Scientist: How does a small helical binder grip a surface where aromatic and aliphatic side chains lie among charged ones? The greasy groups need covering, yet burying a polar group without a partner costs energy. Our target is a bacterial nucleotidyl transferase of the AbiEii/AbiGii toxin family.

The target sequence is: MELQKKLVNLCAALNRAGIKYVVVGGCAVILHGYFRTTHDIDLLVEPSLENIRRLKKALYAFLGSDEVFDIRDDDIMRYAVVRFAPESEAIAIDLIGKIGKITFETTTNDIEEVEIEGIKIPVYGLTTLIETKKGVRAKEDLLFLRCKKEYIEREHK

The starting minibinder is: SVEREYFELFMTFGRNPEIRRRYGPEVMEEVRRALDRADDPELRIILRMLIRLLSASPSPLEALDQ

Folding the sequences together gives this model.
């Protein structure tokens, strides 16, 4: 419950600010129907200076934490992943510029929308999520994604 | 395959809360017994997925992590 509320409210704030992002990782698997918990919200973001500046303003408005200003405008481009885990929060937010060869710009064709509590949440489709398995320690997530993809493919025949 | 059949059951119960409510308790017992006997790691993962789905029944805390 707390994770779902935080995810929905975060995405609502990002949507209002026009941020170019997509939910990946454990939250994306959960949004596709795998009932498990996670401690992280993983966002793949477009790393342009304009998008990141807007993102930082939106995160500050959402969390109220001055720690957001420790993120430099070009950190996501330089490091590919920036972890934002303010002391007052139990859930970390990972800001990801790329996963291997996958970037926001190269995968816009495989973004789905999941609607929760009236909020449209952009999430990668099953094919892209399967490809992002690098660093994922849960063989369970990958098994779920593959099984669901096969299930959906059988329905369309 | 047996893994495919259990995953299809998972999708059926996930999509049909009314069927899950009515038949879930009986199916839960069958799934727990199957898990006790299963040796295949992937089958065990799918059976645990089913158990978590079926355990998401109404509770006083209304933990809606589904």
């Amino acid at each position: 419950m707390e994770l779902q509320k935080k995810l929905v409210n975060l995405c609502a704030a990002l949507n209002r600010a026009g941020i170019k992002y997509v939910v990946v990782g454990g939250c994306a698997v959960i949004l596709h129907g795998y009932f498990r918990t996670t401690h992280d919200i993983d966002l793949l973001v477009e790393p342009s200076l304009e998008n990141i500046r807007r993102l930082k303003k939106a995160l500050y408005a959402f969390l109220g934490s001055d720690e957001v200003f420790d993120i430099r405008d070009d950190d996501i481009m330089r490091y590919a992943v920036v972890r934002f885990a303010p002391e007052s929060e139990a859930i970390a937010i990972d800001l990801i510029g790329k996963i291997g060869k996958i970037t926001f710009e190269t995968t816009t064709n495989d973004i789905e929308e999941v609607e929760i509590e009236g909020i449209k949440i952009p999430v990668y489709g099953l094919t892209t999520l399967i490809e992002t398995k690098k660093g994922v320690r849960a063989k369970e997530d990958l098994l779920f994604l593959r099984c669901k993809k096969e299930y959906i493919e059988r329905e369309h025949k | 395959s047996v893994e495919r059949e259990y995953f299809e059951l998972f999708m059926t119960f996930g999509r049909n809360p009314e069927i899950r409510r009515r038949y879930g308790p009986e199916v839960m017992e069958e799934v727990r017994r199957a898990l006790d006997r299963a040796d295949d790691p992937e089958l065990r993962i799918i059976l645990r997925m089913l158990i978590r789905l079926l355990s998401a029944s109404p509770s006083p805390l209304e933990a809606l992590d589904q």

Colleague: All the structures and binding effects here are computed, not measured. Initially, the binder's first helix lies along the target helix bearing F144, Y151 and E155. Its third helix meets target L143 and the loop residues Y34 and F35. Each design is made from the incumbent, the best so far, and compared with it.

Scientist: What does M49Q do in the binder's third helix?

Colleague: It is computed to be favorable and becomes the incumbent. Methionine rests on target Y34 and F144. Glutamine keeps Y34, trades F144 for F35 and hydrogen-bonds to the F35 backbone, while binder F10 also reaches F35. The amide probably helps by satisfying an exposed backbone group.

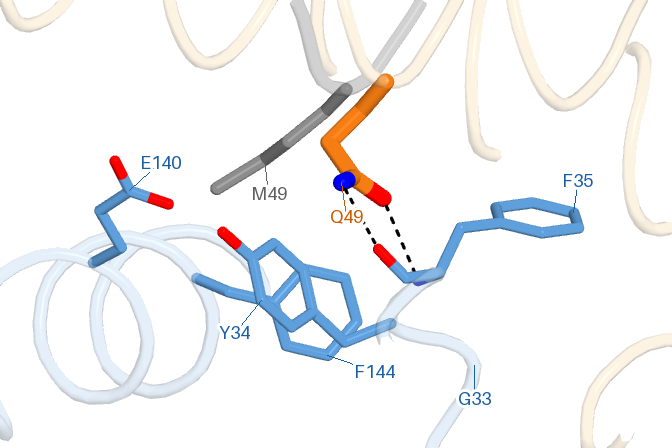
M49Q near target Y34, F35 and F144, with the old side chain gray, the new one orange and target residues blue. Throughout, dashed lines are the polar contacts of just the one model drawn; the text counts only contacts that most of the models share.

Scientist: And P60E with L64Y, in the fourth helix?

Colleague: Predicted binding is much weaker, so neither stays. Position 64 leaves target Q4 for G33 and F35, hydrogen-bonding to the G33 backbone. E60 only grazes F35, where proline had no stable contact. The binder shifts and its F10 loses F35, but either substitution could be responsible.

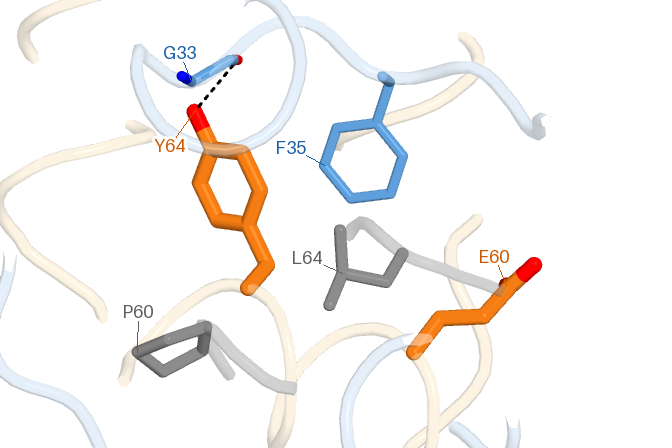
P60E and L64Y near target G33 and F35, with the old binder overlaid on the new pose.

Scientist: Suppose L64Y comes with R52N and A63I instead?

Colleague: Predicted binding is essentially unchanged, and the incumbent stands. Y64 now hydrogen-bonds to target Q4 and nestles against I30, L31, V114 and I116. N52 retains target F35 but lacks arginine's hydrogen bond to its backbone, and I63 makes no lasting contact. Gains and losses may cancel.

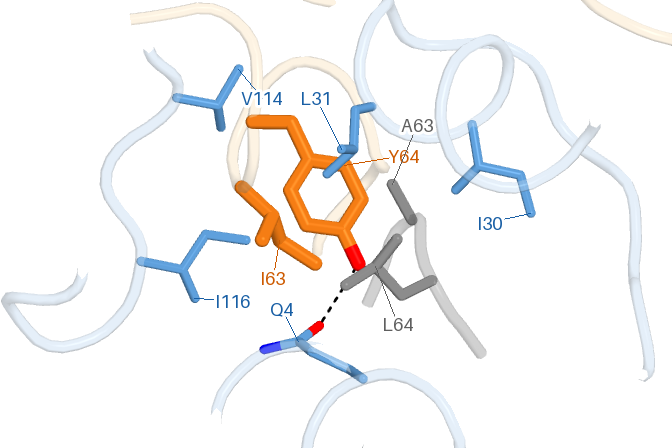
L64Y and A63I near target Q4, I30, L31, V114 and I116, with the old binder overlaid on the new pose.

Scientist: What about Q49E, E62K and Q66N?

Colleague: Together they are computed to be very unfavorable, with no reliable pose. Unlike glutamine, glutamate cannot donate a hydrogen bond, and its charge may be unwelcome beside target Y34 and F35. However, E62K also reverses a charge near target Q4, so the cause is unresolved. Binder Q66 had no regular partner.

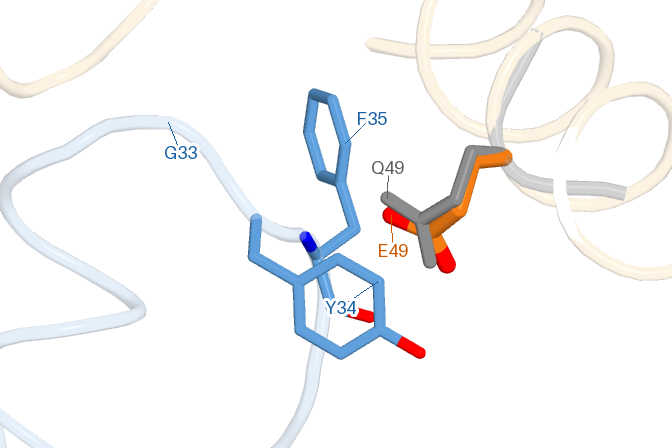
Q49E near target G33, Y34 and F35, with the variant overlaid on the earlier pose.

Scientist: How does F7M fare in the first helix?

Colleague: Predicted binding is far weaker. Phenylalanine lies against target F144, C147, K148 and Y151; methionine keeps the others but loses Y151. This site seems to need the ring's broad, rigid shape as well as its hydrophobicity.

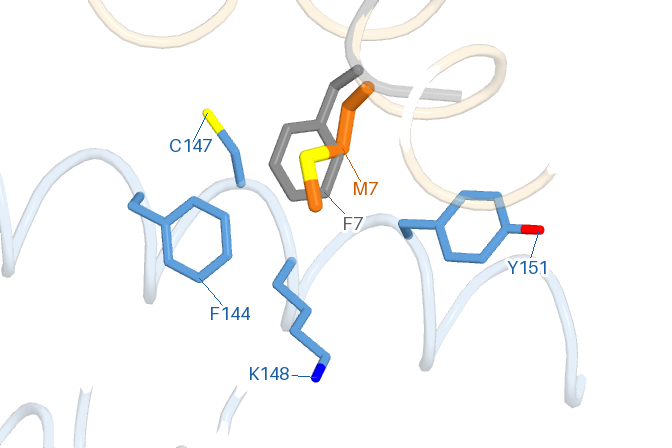
F7M among target F144, C147, K148 and Y151.

Scientist: Then F7Y, together with E42I and R52F?

Colleague: That design is computed to be strongly unfavorable, and its placement is uncertain. Tyrosine's hydroxyl might not fit where binder F7 sits. But the design also alters the residue against target L143 and removes the arginine that bonds to target F35, so no single substitution can be blamed.

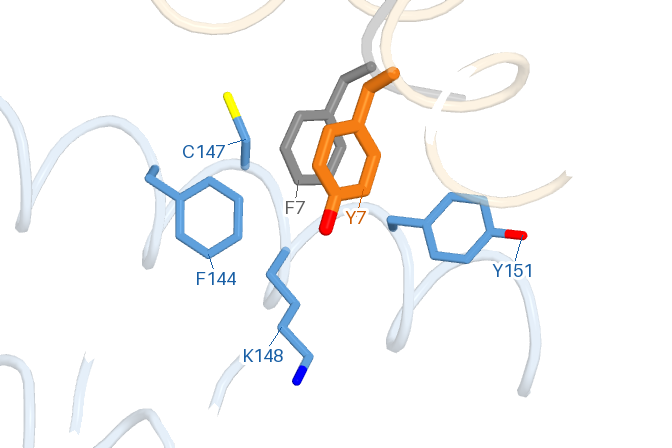
F7Y among target F144, C147, K148 and Y151.

Scientist: What happens with F10R?

Colleague: Predicted binding becomes much weaker. Binder F10 spans target F35 and F144, linking the loop and helix sides of the site. Arginine gives up both for a hydrogen bond to the target's G33 backbone, apparently poor compensation for the lost aromatic packing.

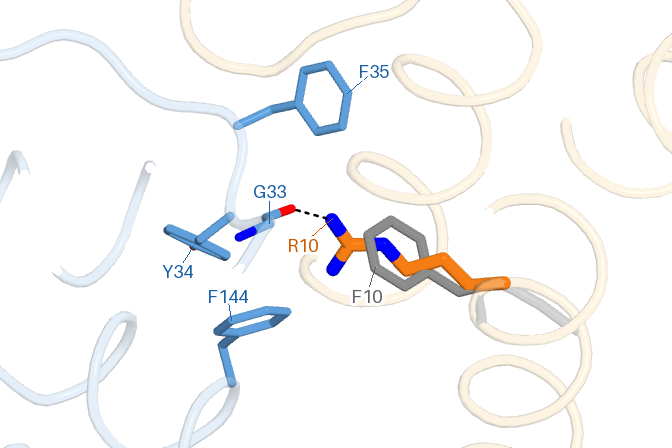
F10R near target G33, Y34, F35 and F144.

Scientist: And L53F with D65Q?

Colleague: The pair is computed to be highly unfavorable, and no dependable pose emerges. Binder L53 sits against target F35, whereas D65 merely brushes target E2 and Q4. Crowding by the larger ring is plausible, but unproven.

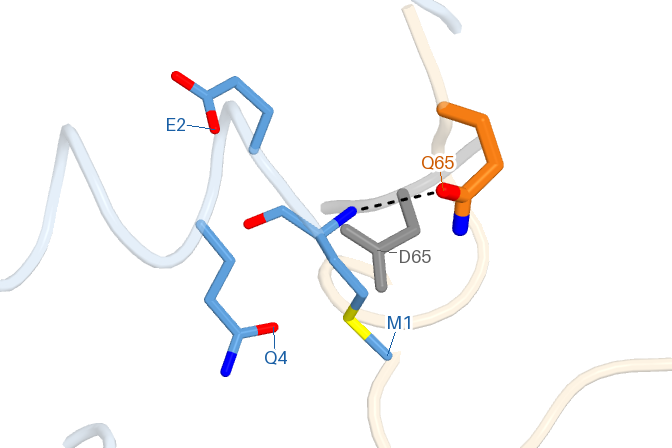
D65Q near target M1, E2 and Q4.

Scientist: How about R52N with L53I?

Colleague: Predicted binding is stronger, making this the incumbent. Both positions still touch target F35, although arginine's hydrogen bond to that backbone disappears. The binder resettles, bringing its A56 onto F35 and its L64 onto target H32 and V114. The smaller asparagine and differently branched isoleucine may permit a better fit, but their contributions cannot be separated.

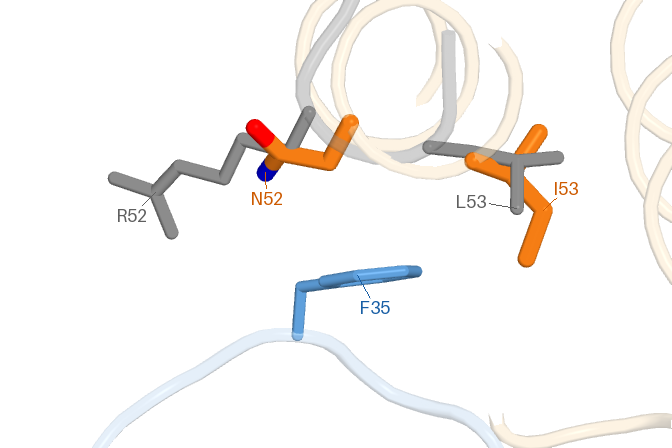
R52N and L53I beside target F35.

Scientist: What do L61F, A63I and L64Y do on that background?

Colleague: They are computed to be favorable, and all three are carried forward. F61 settles against target G33, which leucine only skimmed, while position 63 remains peripheral. Y64 exchanges target H32 for I30 and I116, keeping L31 and V114. Fuller coverage of this aliphatic patch is a likely benefit, though the gain belongs to the set.

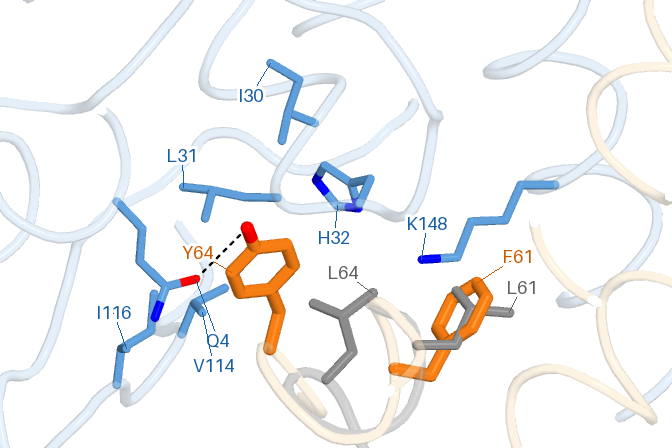
L64Y and L61F near target I30, L31, H32, V114 and I116, with the old binder overlaid on the new pose.

Scientist: Back in the third helix, what about I45H, N52V and I53M?

Colleague: Predicted binding is far weaker. H45 keeps isoleucine's contacts with target E140 and L143 and adds a hydrogen bond to Y34. V52 and M53 both still meet target F35. These contacts do not explain the decline.

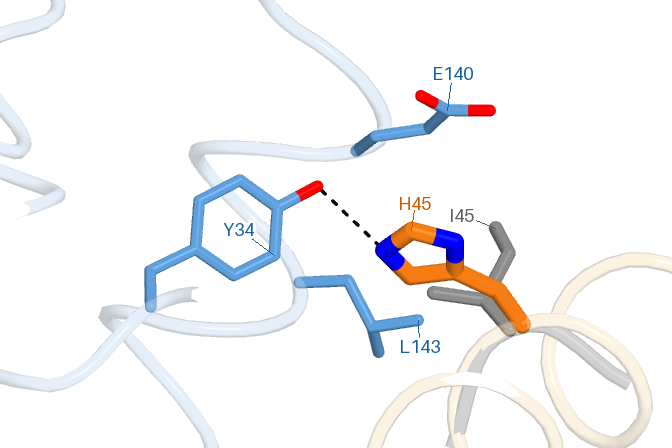
I45H near target Y34, E140 and L143.

Scientist: And I45F with N52G?

Colleague: That is computed to be very unfavorable. F45 adds target Y34 and F144 to its neighbors, but G52 nearly loses F35, and binder Y64 slips off target V114. Glycine may destabilize the helix, or the ring may be too bulky. Both designs with a ring at 45 also change 52, leaving the cause open.

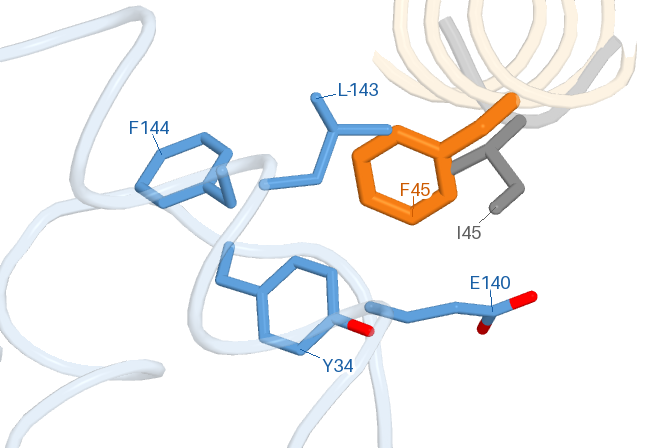
I45F near target Y34, E140, L143 and F144.

Scientist: What comes of F10H with A56T?

Colleague: Much weaker predicted binding, without a trustworthy pose. Histidine is smaller and more polar than the phenylalanine spanning target F35 and F144, so the result fits the hydrophobic preference suggested by F10R. Threonine could also crowd the spot where binder A56 meets F35.

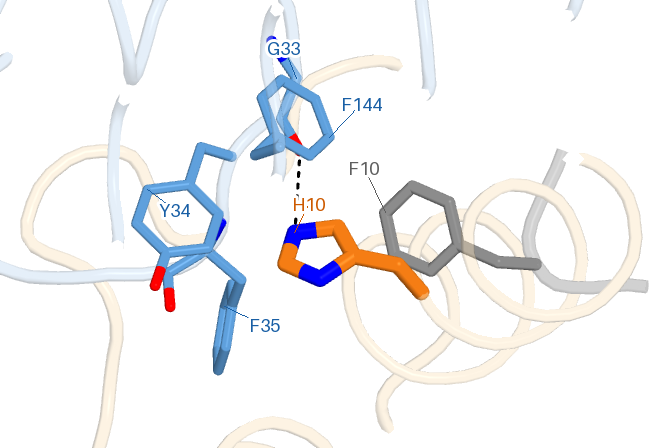
F10H near target G33, Y34, F35 and F144.

Scientist: Now R4S, R15G and E42N?

Colleague: The combination is computed to be unfavorable. S4 eases a like-charge encounter with target R154 but sacrifices packing there, and N42 still touches target L143. G15 loses arginine's hydrogen bond to target Y151 and salt bridge to E155. The binder moves, pulling its Y64 off target I30 and L31. Losing R15 plausibly contributes.

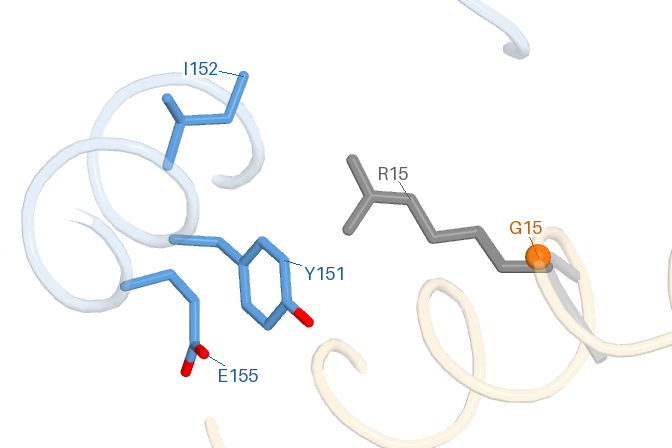
R15G near target Y151, I152 and E155.

Scientist: What if Y64L alone restores the original leucine?

Colleague: Predicted binding is weaker, so tyrosine stays. Leucine holds target V114 and I116 but no longer reaches I30 and L31. This isolates a benefit of tyrosine in the incumbent, probably from spanning the whole patch. The earlier L64Y designs suggest that it depends on the surrounding residues.

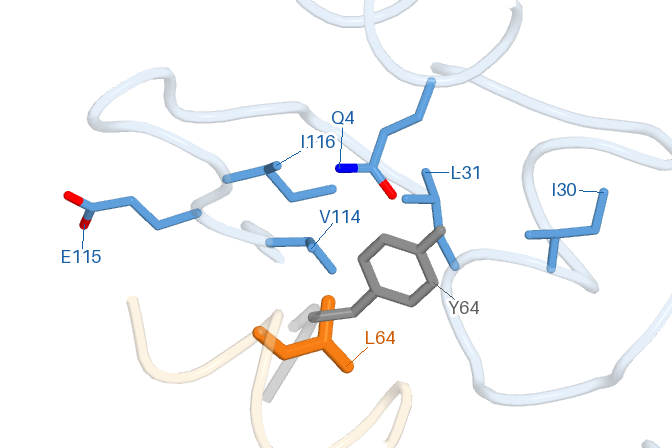
Y64L near target I30, L31, V114 and I116.

Scientist: How do P60G, I63H and Q66Y fare?

Colleague: They are computed to be strongly unfavorable. In the incumbent, P60 rests on target G33 and F35. Glycine loses both, the pose changes, and binder F61 leaves G33. H63 and Y66 make only glancing contacts. Swapping rigid proline for flexible glycine may loosen this end, though that is not isolated.

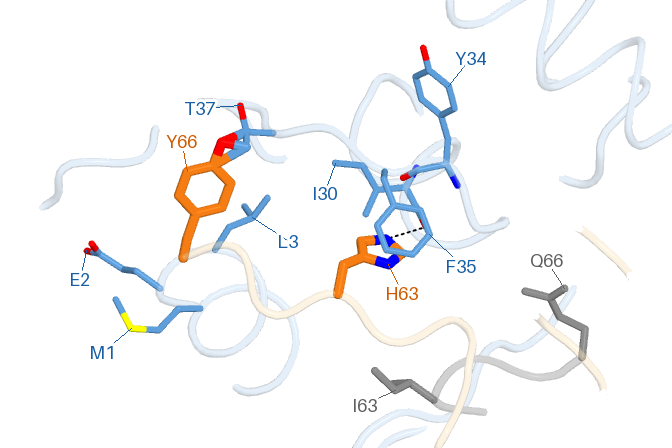
Q66Y and I63H near target L3, F35 and T37, with the old binder overlaid on the new pose.

Scientist: And A56P, in the loop before the fourth helix?

Colleague: Predicted binding is much weaker. Proline loses alanine's contact with target F35, and the binder shifts, with P60 and F61 also leaving the target's loop. Proline's restricted backbone probably redirects the segment that positions them.

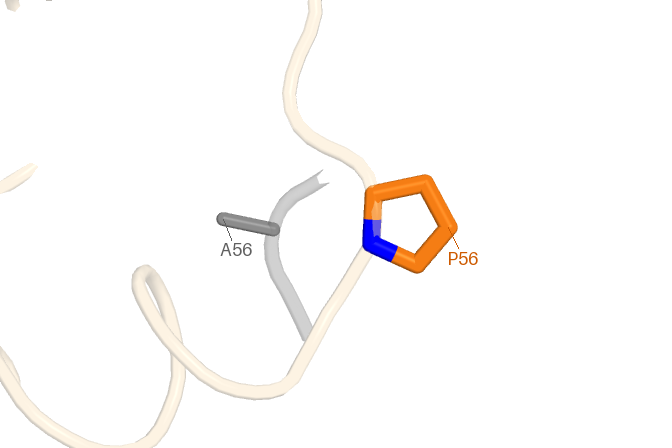
A56P, with the old binder overlaid on the new pose and no target residue close enough to draw.

Scientist: What about N52R with Y64F?

Colleague: The pair is computed to be very unfavorable. R52 touches target F35, as asparagine does. F64 abandons target I30, L31, V114 and I116 for G33 and F35 as the pose shifts. Tyrosine's hydroxyl might help orient the ring, but the returning arginine could equally drive the rearrangement.

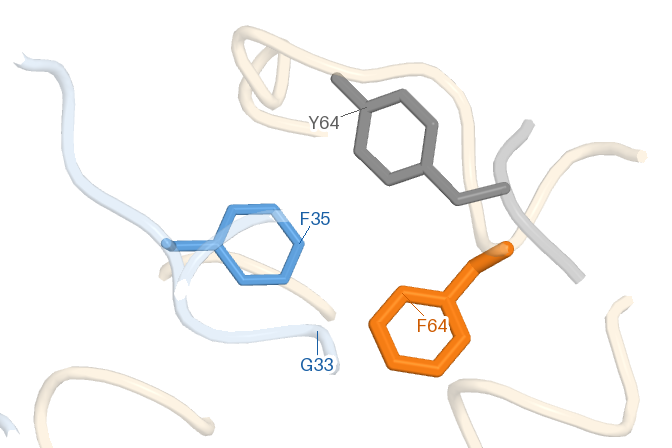
Y64F near target G33 and F35, with the old binder overlaid on the new pose.

Scientist: And F7L, E8D and Q66D?

Colleague: Predicted binding is far weaker. L7 keeps target C147 and gains L143, but loses F144, K148 and Y151. The shorter D8 preserves the salt bridge to target R154 yet also loses Y151, while position 66 stays unengaged. New salt bridges elsewhere do not compensate. As with F7M, reduced aromatic packing is a likely cause.

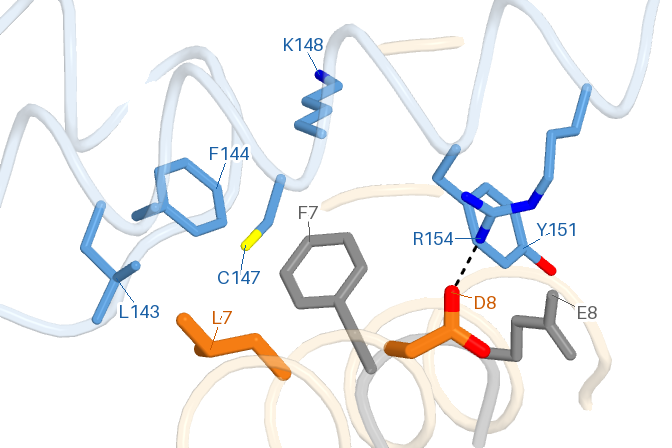
F7L and E8D near target F144, C147, K148, Y151 and R154.

Scientist: Which design is best overall?

Colleague: The one carrying M49Q, R52N, L53I, L61F, A63I and L64Y. Its predicted binding is far stronger than the starting design's, with a confidently modelled interface.

Its sequence is: SVEREYFELFMTFGRNPEIRRRYGPEVMEEVRRALDRADDPELRIILRQLINILSASPSPFEIYDQ

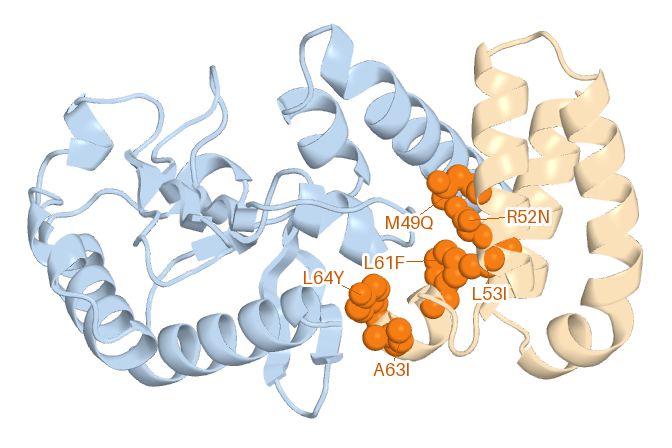
The final complex, with the target pale blue, the binder pale orange and side chains that differ from the start as orange spheres.

Scientist: So what does this target want from a binder?

Colleague: The predictions favor phenylalanine at binder position 7, against target F144, C147, K148 and Y151, and at 10, between F35 and F144. Glutamine at 49 supplies a hydrogen bond to the target's F35 backbone. Tyrosine at 64 covers target I30, L31, V114 and I116, provided the surrounding residues place it there.

With less direct support, they favor binder N52, I53 and A56 around target F35, P60 and F61 against G33, and I45 against L143. At the edge, binder E8 and R15 complement the charges of target R154 and E155.

They disfavor methionine at 7, arginine at 10 and proline at 56. Glutamate at 49, rings at 45 or 53, and glycine at 15, 52 or 60 are suspect, but appear only alongside other substitutions. Above all, the predictions argue against trading a well-seated hydrophobic ring for an extra hydrogen bond or salt bridge.